Scientist: The target is the PTS sugar transporter subunit IIA from Lactobacillus: MKIEEEYLRVKISKFSELKDCVINLTRKLEPSLSREEILADIKKRDEMGDGLVSTSILIIHVIDQKIKQDTIFYITLENKISYFSVSEKNDYQLAKVILLVINPKHNLTSANHLMNFIKNK

The starting antibody Fv, with chains H: and L: each numbered sequentially, is: VH: EVQLVESGGGLVKPGGSLRLSCAASGFTIEYQTMSWVRQTPEKRLEWVATIKGFLGNKYFPDSVQGRFTISRDNAKNSLYLQMNSLRAEDTAVYYCARIVGRELTQVFDSWGQGTTVTVSS VL: DIVMTQTPLSLSVTPGQPASISCKSSQSLVNSRGLRYLNWYLQKPGQSPQLLIYLASKRFSGVPDRFSGSGSGTDFTLKISRVEAEDVGVYYCLQDLQRQETFGGGTKVEIK

Computed backbone of the complex, before any changes:
Amino acid sequence: MKIEEEYLRVKISKFSELKDCVINLTRKLEPSLSREEILADIKKRDEMGDGLVSTSILIIHVIDQKIKQDTIFYITLENKISYFSVSEKNDYQLAKVILLVINPKHNLTSANHLMNFIKNK
Amino acid sequence: EVQLVESGGGLVKPGGSLRLSCAASGFTIEYQTMSWVRQTPEKRLEWVATIKGFLGNKYFPDSVQGRFTISRDNAKNSLYLQMNSLRAEDTAVYYCARIVGRELTQVFDSWGQGTTVTVSS
Amino acid sequence: DIVMTQTPLSLSVTPGQPASISCKSSQSLVNSRGLRYLNWYLQKPGQSPQLLIYLASKRFSGVPDRFSGSGSGTDFTLKISRVEAEDVGVYYCLQDLQRQETFGGGTKVEIK
Repeated sequence: MKIEEEYLRVKISKFSELKDCVINLTRKLEPSLSREEILADIKKRDEMGDGLVSTSILIIHVIDQKIKQDTIFYITLENKISYFSVSEKNDYQLAKVILLVINPKHNLTSANHLMNFIKNK
Repeated sequence: EVQLVESGGGLVKPGGSLRLSCAASGFTIEYQTMSWVRQTPEKRLEWVATIKGFLGNKYFPDSVQGRFTISRDNAKNSLYLQMNSLRAEDTAVYYCARIVGRELTQVFDSWGQGTTVTVSS
Repeated sequence: DIVMTQTPLSLSVTPGQPASISCKSSQSLVNSRGLRYLNWYLQKPGQSPQLLIYLASKRFSGVPDRFSGSGSGTDFTLKISRVEAEDVGVYYCLQDLQRQETFGGGTKVEIK
């Protein structure tokens, strides 16, 4: 199974709008997932530790067995938005979001652009 | 049902090494923030290691830094504590613990039964 | 490191009576958002620790409402309104404001 990688830019002003963006992207990819299922998947993953990978980059995971096509969305935010990191106990200004939409039963996939996106502004 | 089962404790001489294991069931240890906490013979609780989330960043107090390391084996759904250059003050019951998010904080929600390490000449 | 001091070291309580445990920290456990990073754990005889209270005052799932936490800054209190036989054990406070988490020395609660 090949992982798909997509780049996009979004104009949002707060974290609640980012959640809506994530839900919309995920539902376009996998229409069988409801809004409620996607939010539960995100909440379940956030309880394991938040996805803050730098002072301005957050990884959001949607992990669900219903997902047929594993996909990474590399999201650049036109405006920085505030995010409170539970693990770092502090507020950060997010500039980039990486959305992983993956089936936990699929084999390990190679993410060709993940590290480049984290390093580059 | 979440369960954590520690093993690998025993008697070891000062300067020796020991590897503790923690088998997890009822959840997937991959991406999970996990810790080791020890209880001394005086019944004091001390944090000794944490491995965080997706990137697997590792954290230790000064008392064990450079001597202990923490790792996960996702295929075996297990957490490990490698203890080197052991000292008498490392004598304790070692607990494996899961860290989960609750609201705007993280807590130790599940603990194993512990495994006893005795460092004695 | 943040030093956590618990008092008393032990309590002997008549069943049905209240109990109160104090935890003091060497520095404030309140962050810039007003969150109070103080948790309480109970270790019953022969068991591993279990969570009772997080964020100073919030009860964890399944914890009876006779347990309550309060306080802010450097001074925190755990109260048991009516002590029962199942409440015996050692109570620990924990600060997790800093990455180097530190526990109080423990308070042993016994039934008289």

All structures and binding effects here are predicted by computation, not measured.

What does H:L55S do?

Colleague: It ranks worse than the starting design, which stays the parent. H:L55 rests against target V53, and with serine there is no reliable model of the complex. A small polar group is probably a poor replacement at this hydrophobic contact.

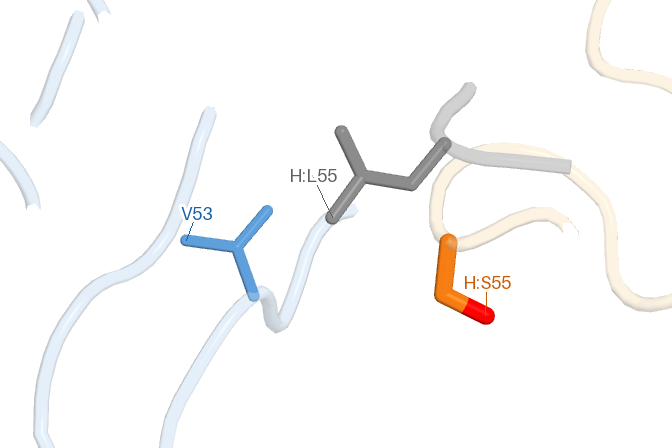
H:L55S beside target V53, with the old side chain gray, the new one orange and the target blue. Here and below, any dashes link polar atoms that lie close in one sampled model; the text follows the consensus of the predictions, so the two can differ.

Scientist: And L:D96N?

Colleague: Predicted binding is improved, so this becomes the parent. Both residues hydrogen-bond to target K89 through their own backbone in CDR-L3. That contact doesn't explain the gain, though removing the negative charge may help.

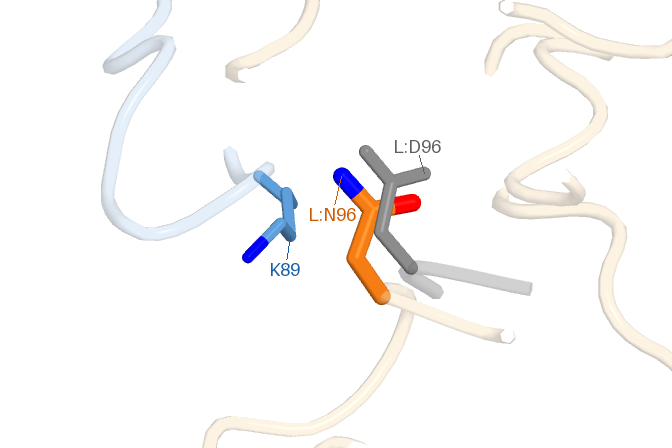
L:D96N beside target K89.

Scientist: What about H:T105S, in CDR-H3?

Colleague: Predicted binding is essentially unchanged, and the parent stays. Either residue only grazes target V86, so threonine's methyl group seems to matter little.

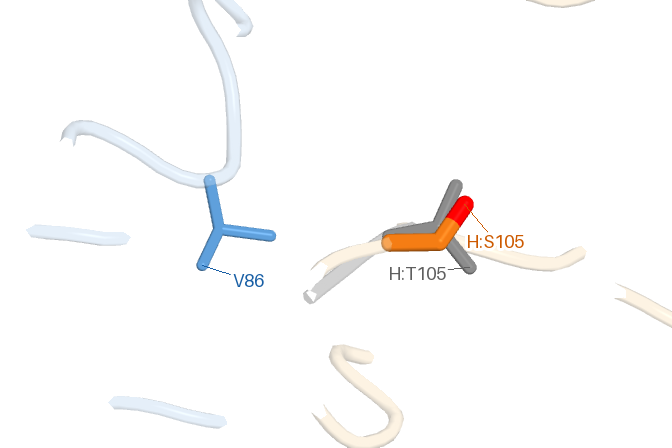
H:T105S near target V86.

Scientist: How does H:G101P fare in the same loop?

Colleague: The modelled interaction gets weaker, so glycine stays. Its backbone hydrogen-bonds to the backbone of target E47, whereas proline only leans against that residue. Proline has no amide hydrogen and restricts the loop's shape, either of which could cost the bond.

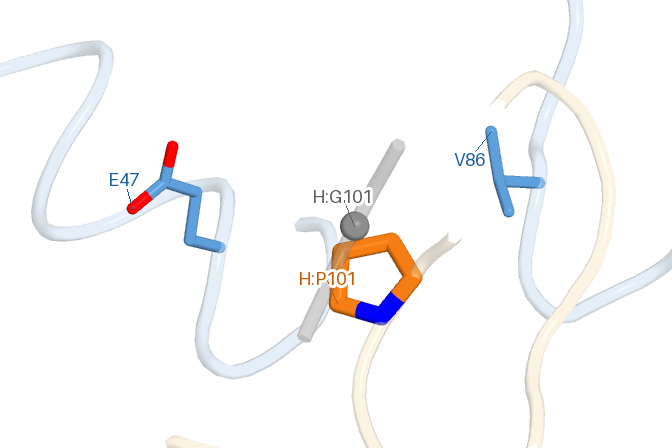
H:G101P with target E47 and V86.

Scientist: What happens with L:A56V?

Colleague: It ranks better and is carried forward. Neither alanine nor valine at this CDR-L2 position makes lasting contact with the target, so the contacts offer no explanation.

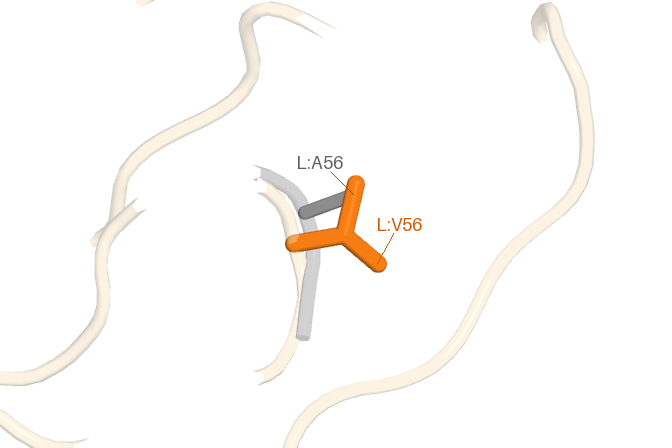
L:A56V, with no target residue close enough to draw.

Scientist: And the combination H:T28L+L:R33M+L:Y37D?

Colleague: Predicted binding is reduced, and none is kept. H:L28 loses threonine's faint touch on target M48. L:M33 still lies against target F84 but cannot form arginine's salt bridge to target D91, and L:D37 gives up tyrosine's packing on target K89. Other contacts with F84 and K89 also disappear, although H:K52 gains bonds to target D50 and L52. No single substitution can be blamed.

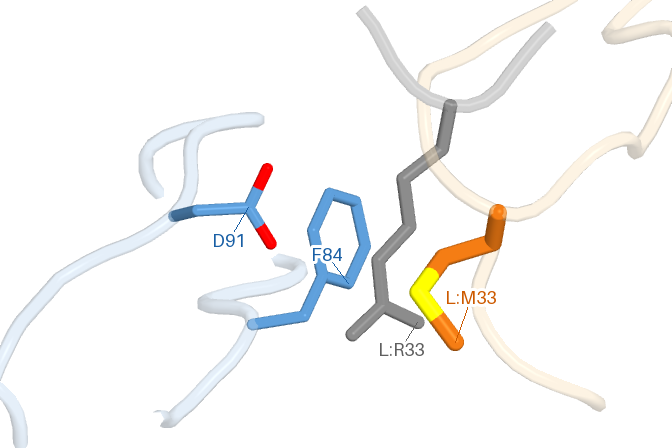
L:R33M with target F84 and D91.

Scientist: What does H:G53K do in CDR-H2?

Colleague: It ranks far worse and is dropped. Glycine has no stable target contact, and the lysine variant cannot be placed with confidence. The loop may need glycine's flexibility, or lack room for a long side chain.

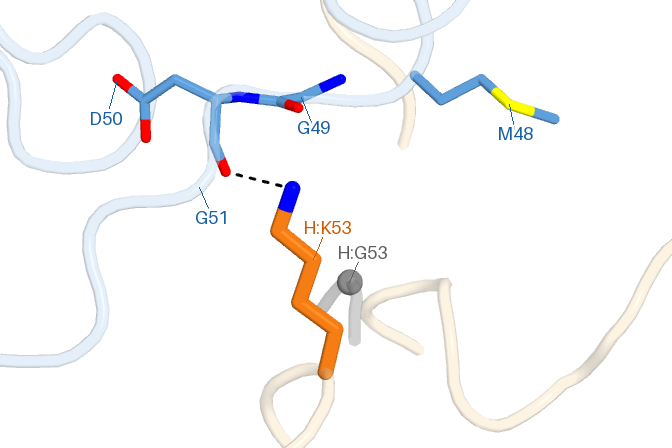
H:G53K near target M48, G49, D50 and G51.

Scientist: How about L:Y37I alone?

Colleague: The modelled interaction gets much weaker, so tyrosine stays. Its ring in CDR-L1 lies against target K89, while isoleucine yields no dependable binding arrangement. A flat ring plausibly supports lysine's long side chain better than a shorter, branched group.

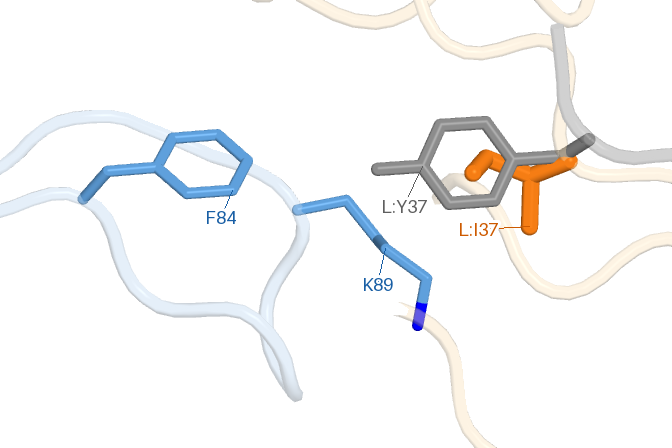
L:Y37I with target F84 and K89.

Scientist: What comes of H:G101N+L:Y37W+L:N96D?

Colleague: Predicted binding is greatly reduced, and the parent stands. These positions supply the backbone bond to target E47 and the packing and hydrogen bond to target K89. The variant has no trustworthy structure to compare. It reverses the favorable L:D96N, but each substitution's share of the loss is unknown.

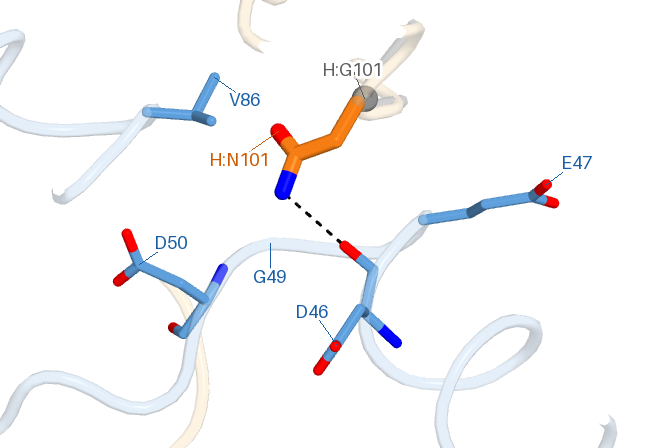
H:G101N with target D46, E47, G49, D50 and V86.

Scientist: And L:L35K, in CDR-L1?

Colleague: This variant ranks far worse and is set aside. Leucine packs against target F84, whereas lysine finds no steady partner. New hydrogen bonds from H:Y31 to target R45 and from H:Q32 to target M48 don't compensate. A charged group likely suits this aromatic patch poorly.

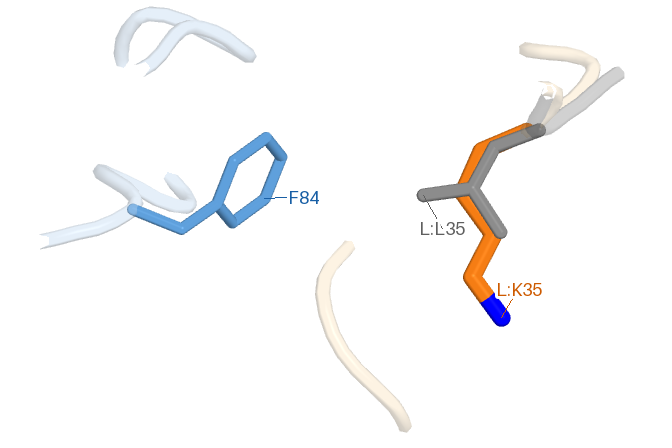
L:L35K beside target F84.

Scientist: What about L:N96E?

Colleague: The modelled interaction gets weaker, so asparagine stays. Glutamate keeps the backbone hydrogen bond to target K89 and even adds packing there, so the contacts don't account for the loss. Both acidic residues rank below asparagine, suggesting a preference for a neutral side chain despite the neighboring lysine.

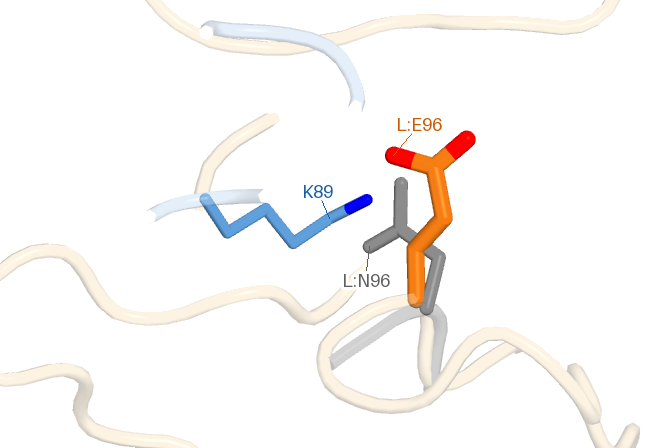
L:N96E beside target K89.

Scientist: How does H:G101A compare with the parent?

Colleague: Predicted binding is improved, making this the new parent. Alanine preserves the backbone bond to target E47 and also packs against it. A methyl group seems to offer the packing that proline gives without sacrificing the bond.

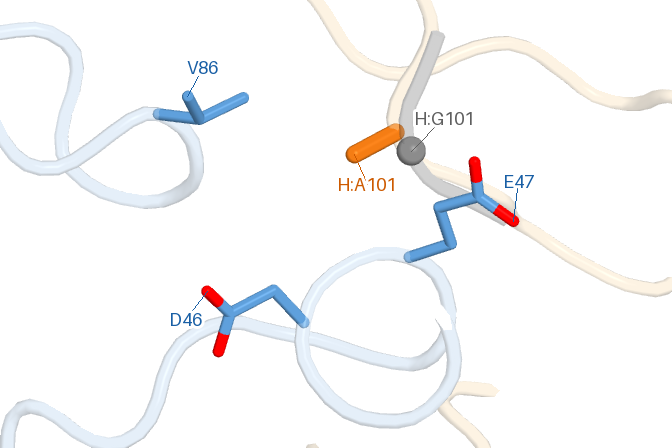
H:G101A with target D46, E47 and V86.

Scientist: What does H:N57I do?

Colleague: It ranks about level with the parent and isn't adopted. Neither residue at this CDR-H2 position holds a target contact. Elsewhere, H:Y31 gains packing on target I63 and H:K52 a hydrogen bond to target S87, without evident benefit.

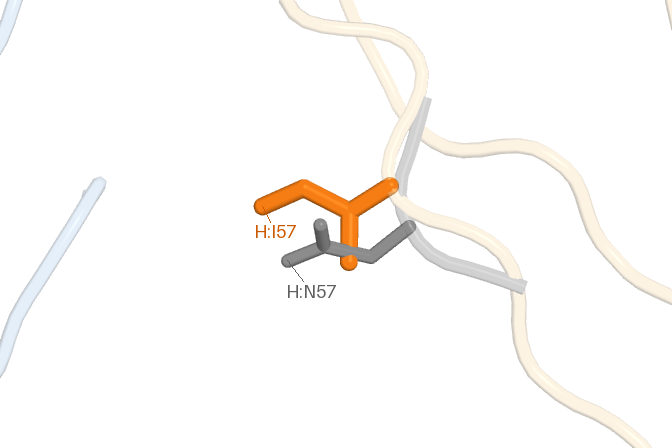
H:N57I, with no target residue near enough to show.

Scientist: And H:L104W+L:R33Y+L:Y37N?

Colleague: Predicted binding is sharply reduced, so the parent remains. There, H:L104 and L:R33 both touch target F84, L:R33 pairs with target D91, and L:Y37 supports target K89. The variant's placement is uncertain. Crowding around F84, loss of the salt bridge and loss of the ring against K89 could each contribute.

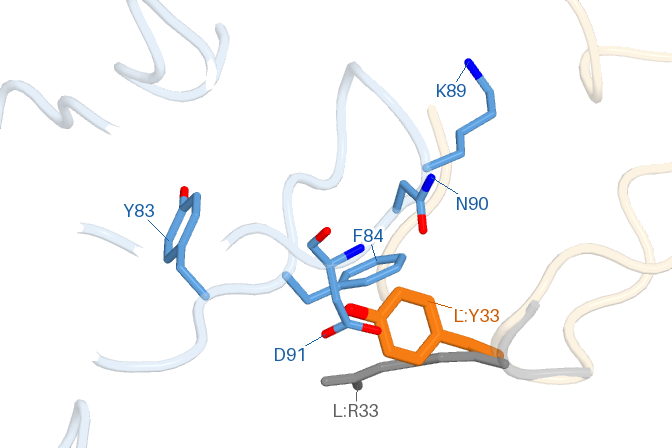
L:R33Y, laid onto the parent's pose, with target Y83, F84, K89, N90 and D91.

Scientist: What about H:Q32W, in CDR-H1?

Colleague: The modelled interaction is about as strong as before, and the parent is retained. Tryptophan packs against target M48, as glutamine does. H:Y31 shifts from target R45 to M48 and I63, and H:K52 trades its salt bridge with target E88 for one with D50. These exchanges may roughly cancel.

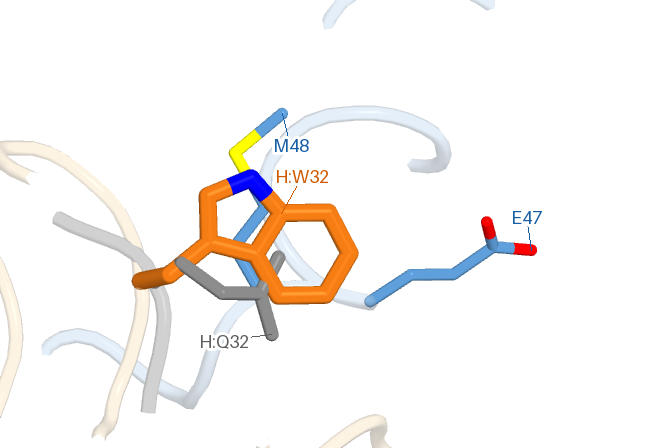
H:Q32W with target E47 and M48.

Scientist: How does H:Q32W+H:F54D+H:N57I fare?

Colleague: It ranks better, and all three are kept. H:F54, in CDR-H2, sits against target I59, H61, L100 and L114. Aspartate still touches I59, but hydrogen-bonds to H61 and forms a salt bridge with target R45. H:W32 stays on target M48, and H:I57 now reaches target V53. H:Y31 gains packing on target H61 and I63, while H:K52 again switches from target E88 to D50.

Since H:Q32W and H:N57I are each neutral alone, aspartate's polar contacts are a plausible source of the gain. But H:F54D never appears alone, so the combination may be required.

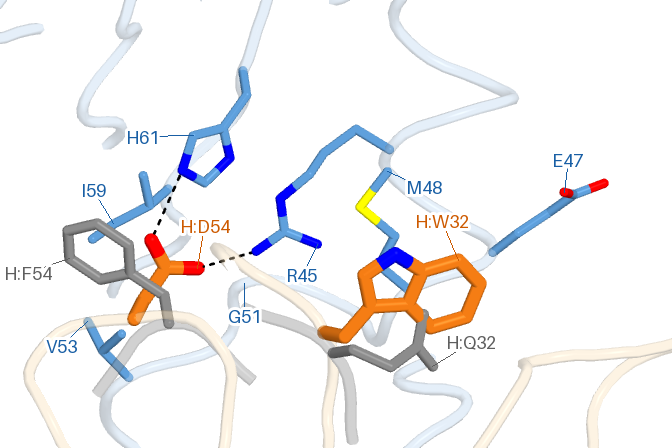
H:F54D and H:Q32W with target R45, E47, M48, G51, V53, I59 and H61.

Scientist: Which design is best overall?

Colleague: The one carrying H:Q32W+H:F54D+H:N57I+H:G101A+L:A56V+L:D96N. It ranks far better than the start, and its interface is predicted with confidence.

Its sequence is: VH: EVQLVESGGGLVKPGGSLRLSCAASGFTIEYWTMSWVRQTPEKRLEWVATIKGDLGIKYFPDSVQGRFTISRDNAKNSLYLQMNSLRAEDTAVYYCARIVARELTQVFDSWGQGTTVTVSS VL: DIVMTQTPLSLSVTPGQPASISCKSSQSLVNSRGLRYLNWYLQKPGQSPQLLIYLVSKRFSGVPDRFSGSGSGTDFTLKISRVEAEDVGVYYCLQNLQRQETFGGGTKVEIK

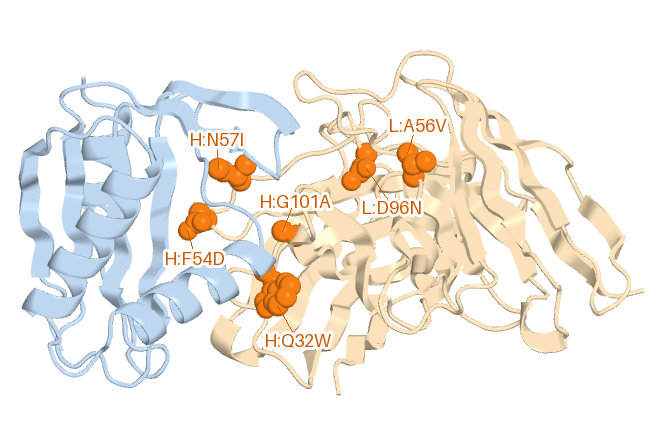
The final complex, with the target pale blue, the binder pale orange and the side chains that differ from the start as orange spheres.

Scientist: So what does this target want from a binder?

Colleague: The predictions favor backbone bonds from H:T33 to target M48 and from H:A101 to target E47, where a small side chain also packs. Nearby, they favor aromatic H:Y31 against target R45, H61 and I63, and hydrophobic H:L55 on target V53. In the company of H:W32 and H:I57, acidic H:D54 suits R45 and H61.

On the light chain, they favor the ring of L:Y37 and neutral L:N96 at target K89. Target F84 takes nonpolar packing from H:L104 and the stem of L:R33. Positive L:R33, L:R99 and H:K52 meet target D91, E88 and D50, respectively.

They argue against proline at H:101, lysine at H:53 or L:35, serine at H:55 and acids at L:96. Every variant replacing L:Y37 also ranks worse, though only isoleucine is examined on its own.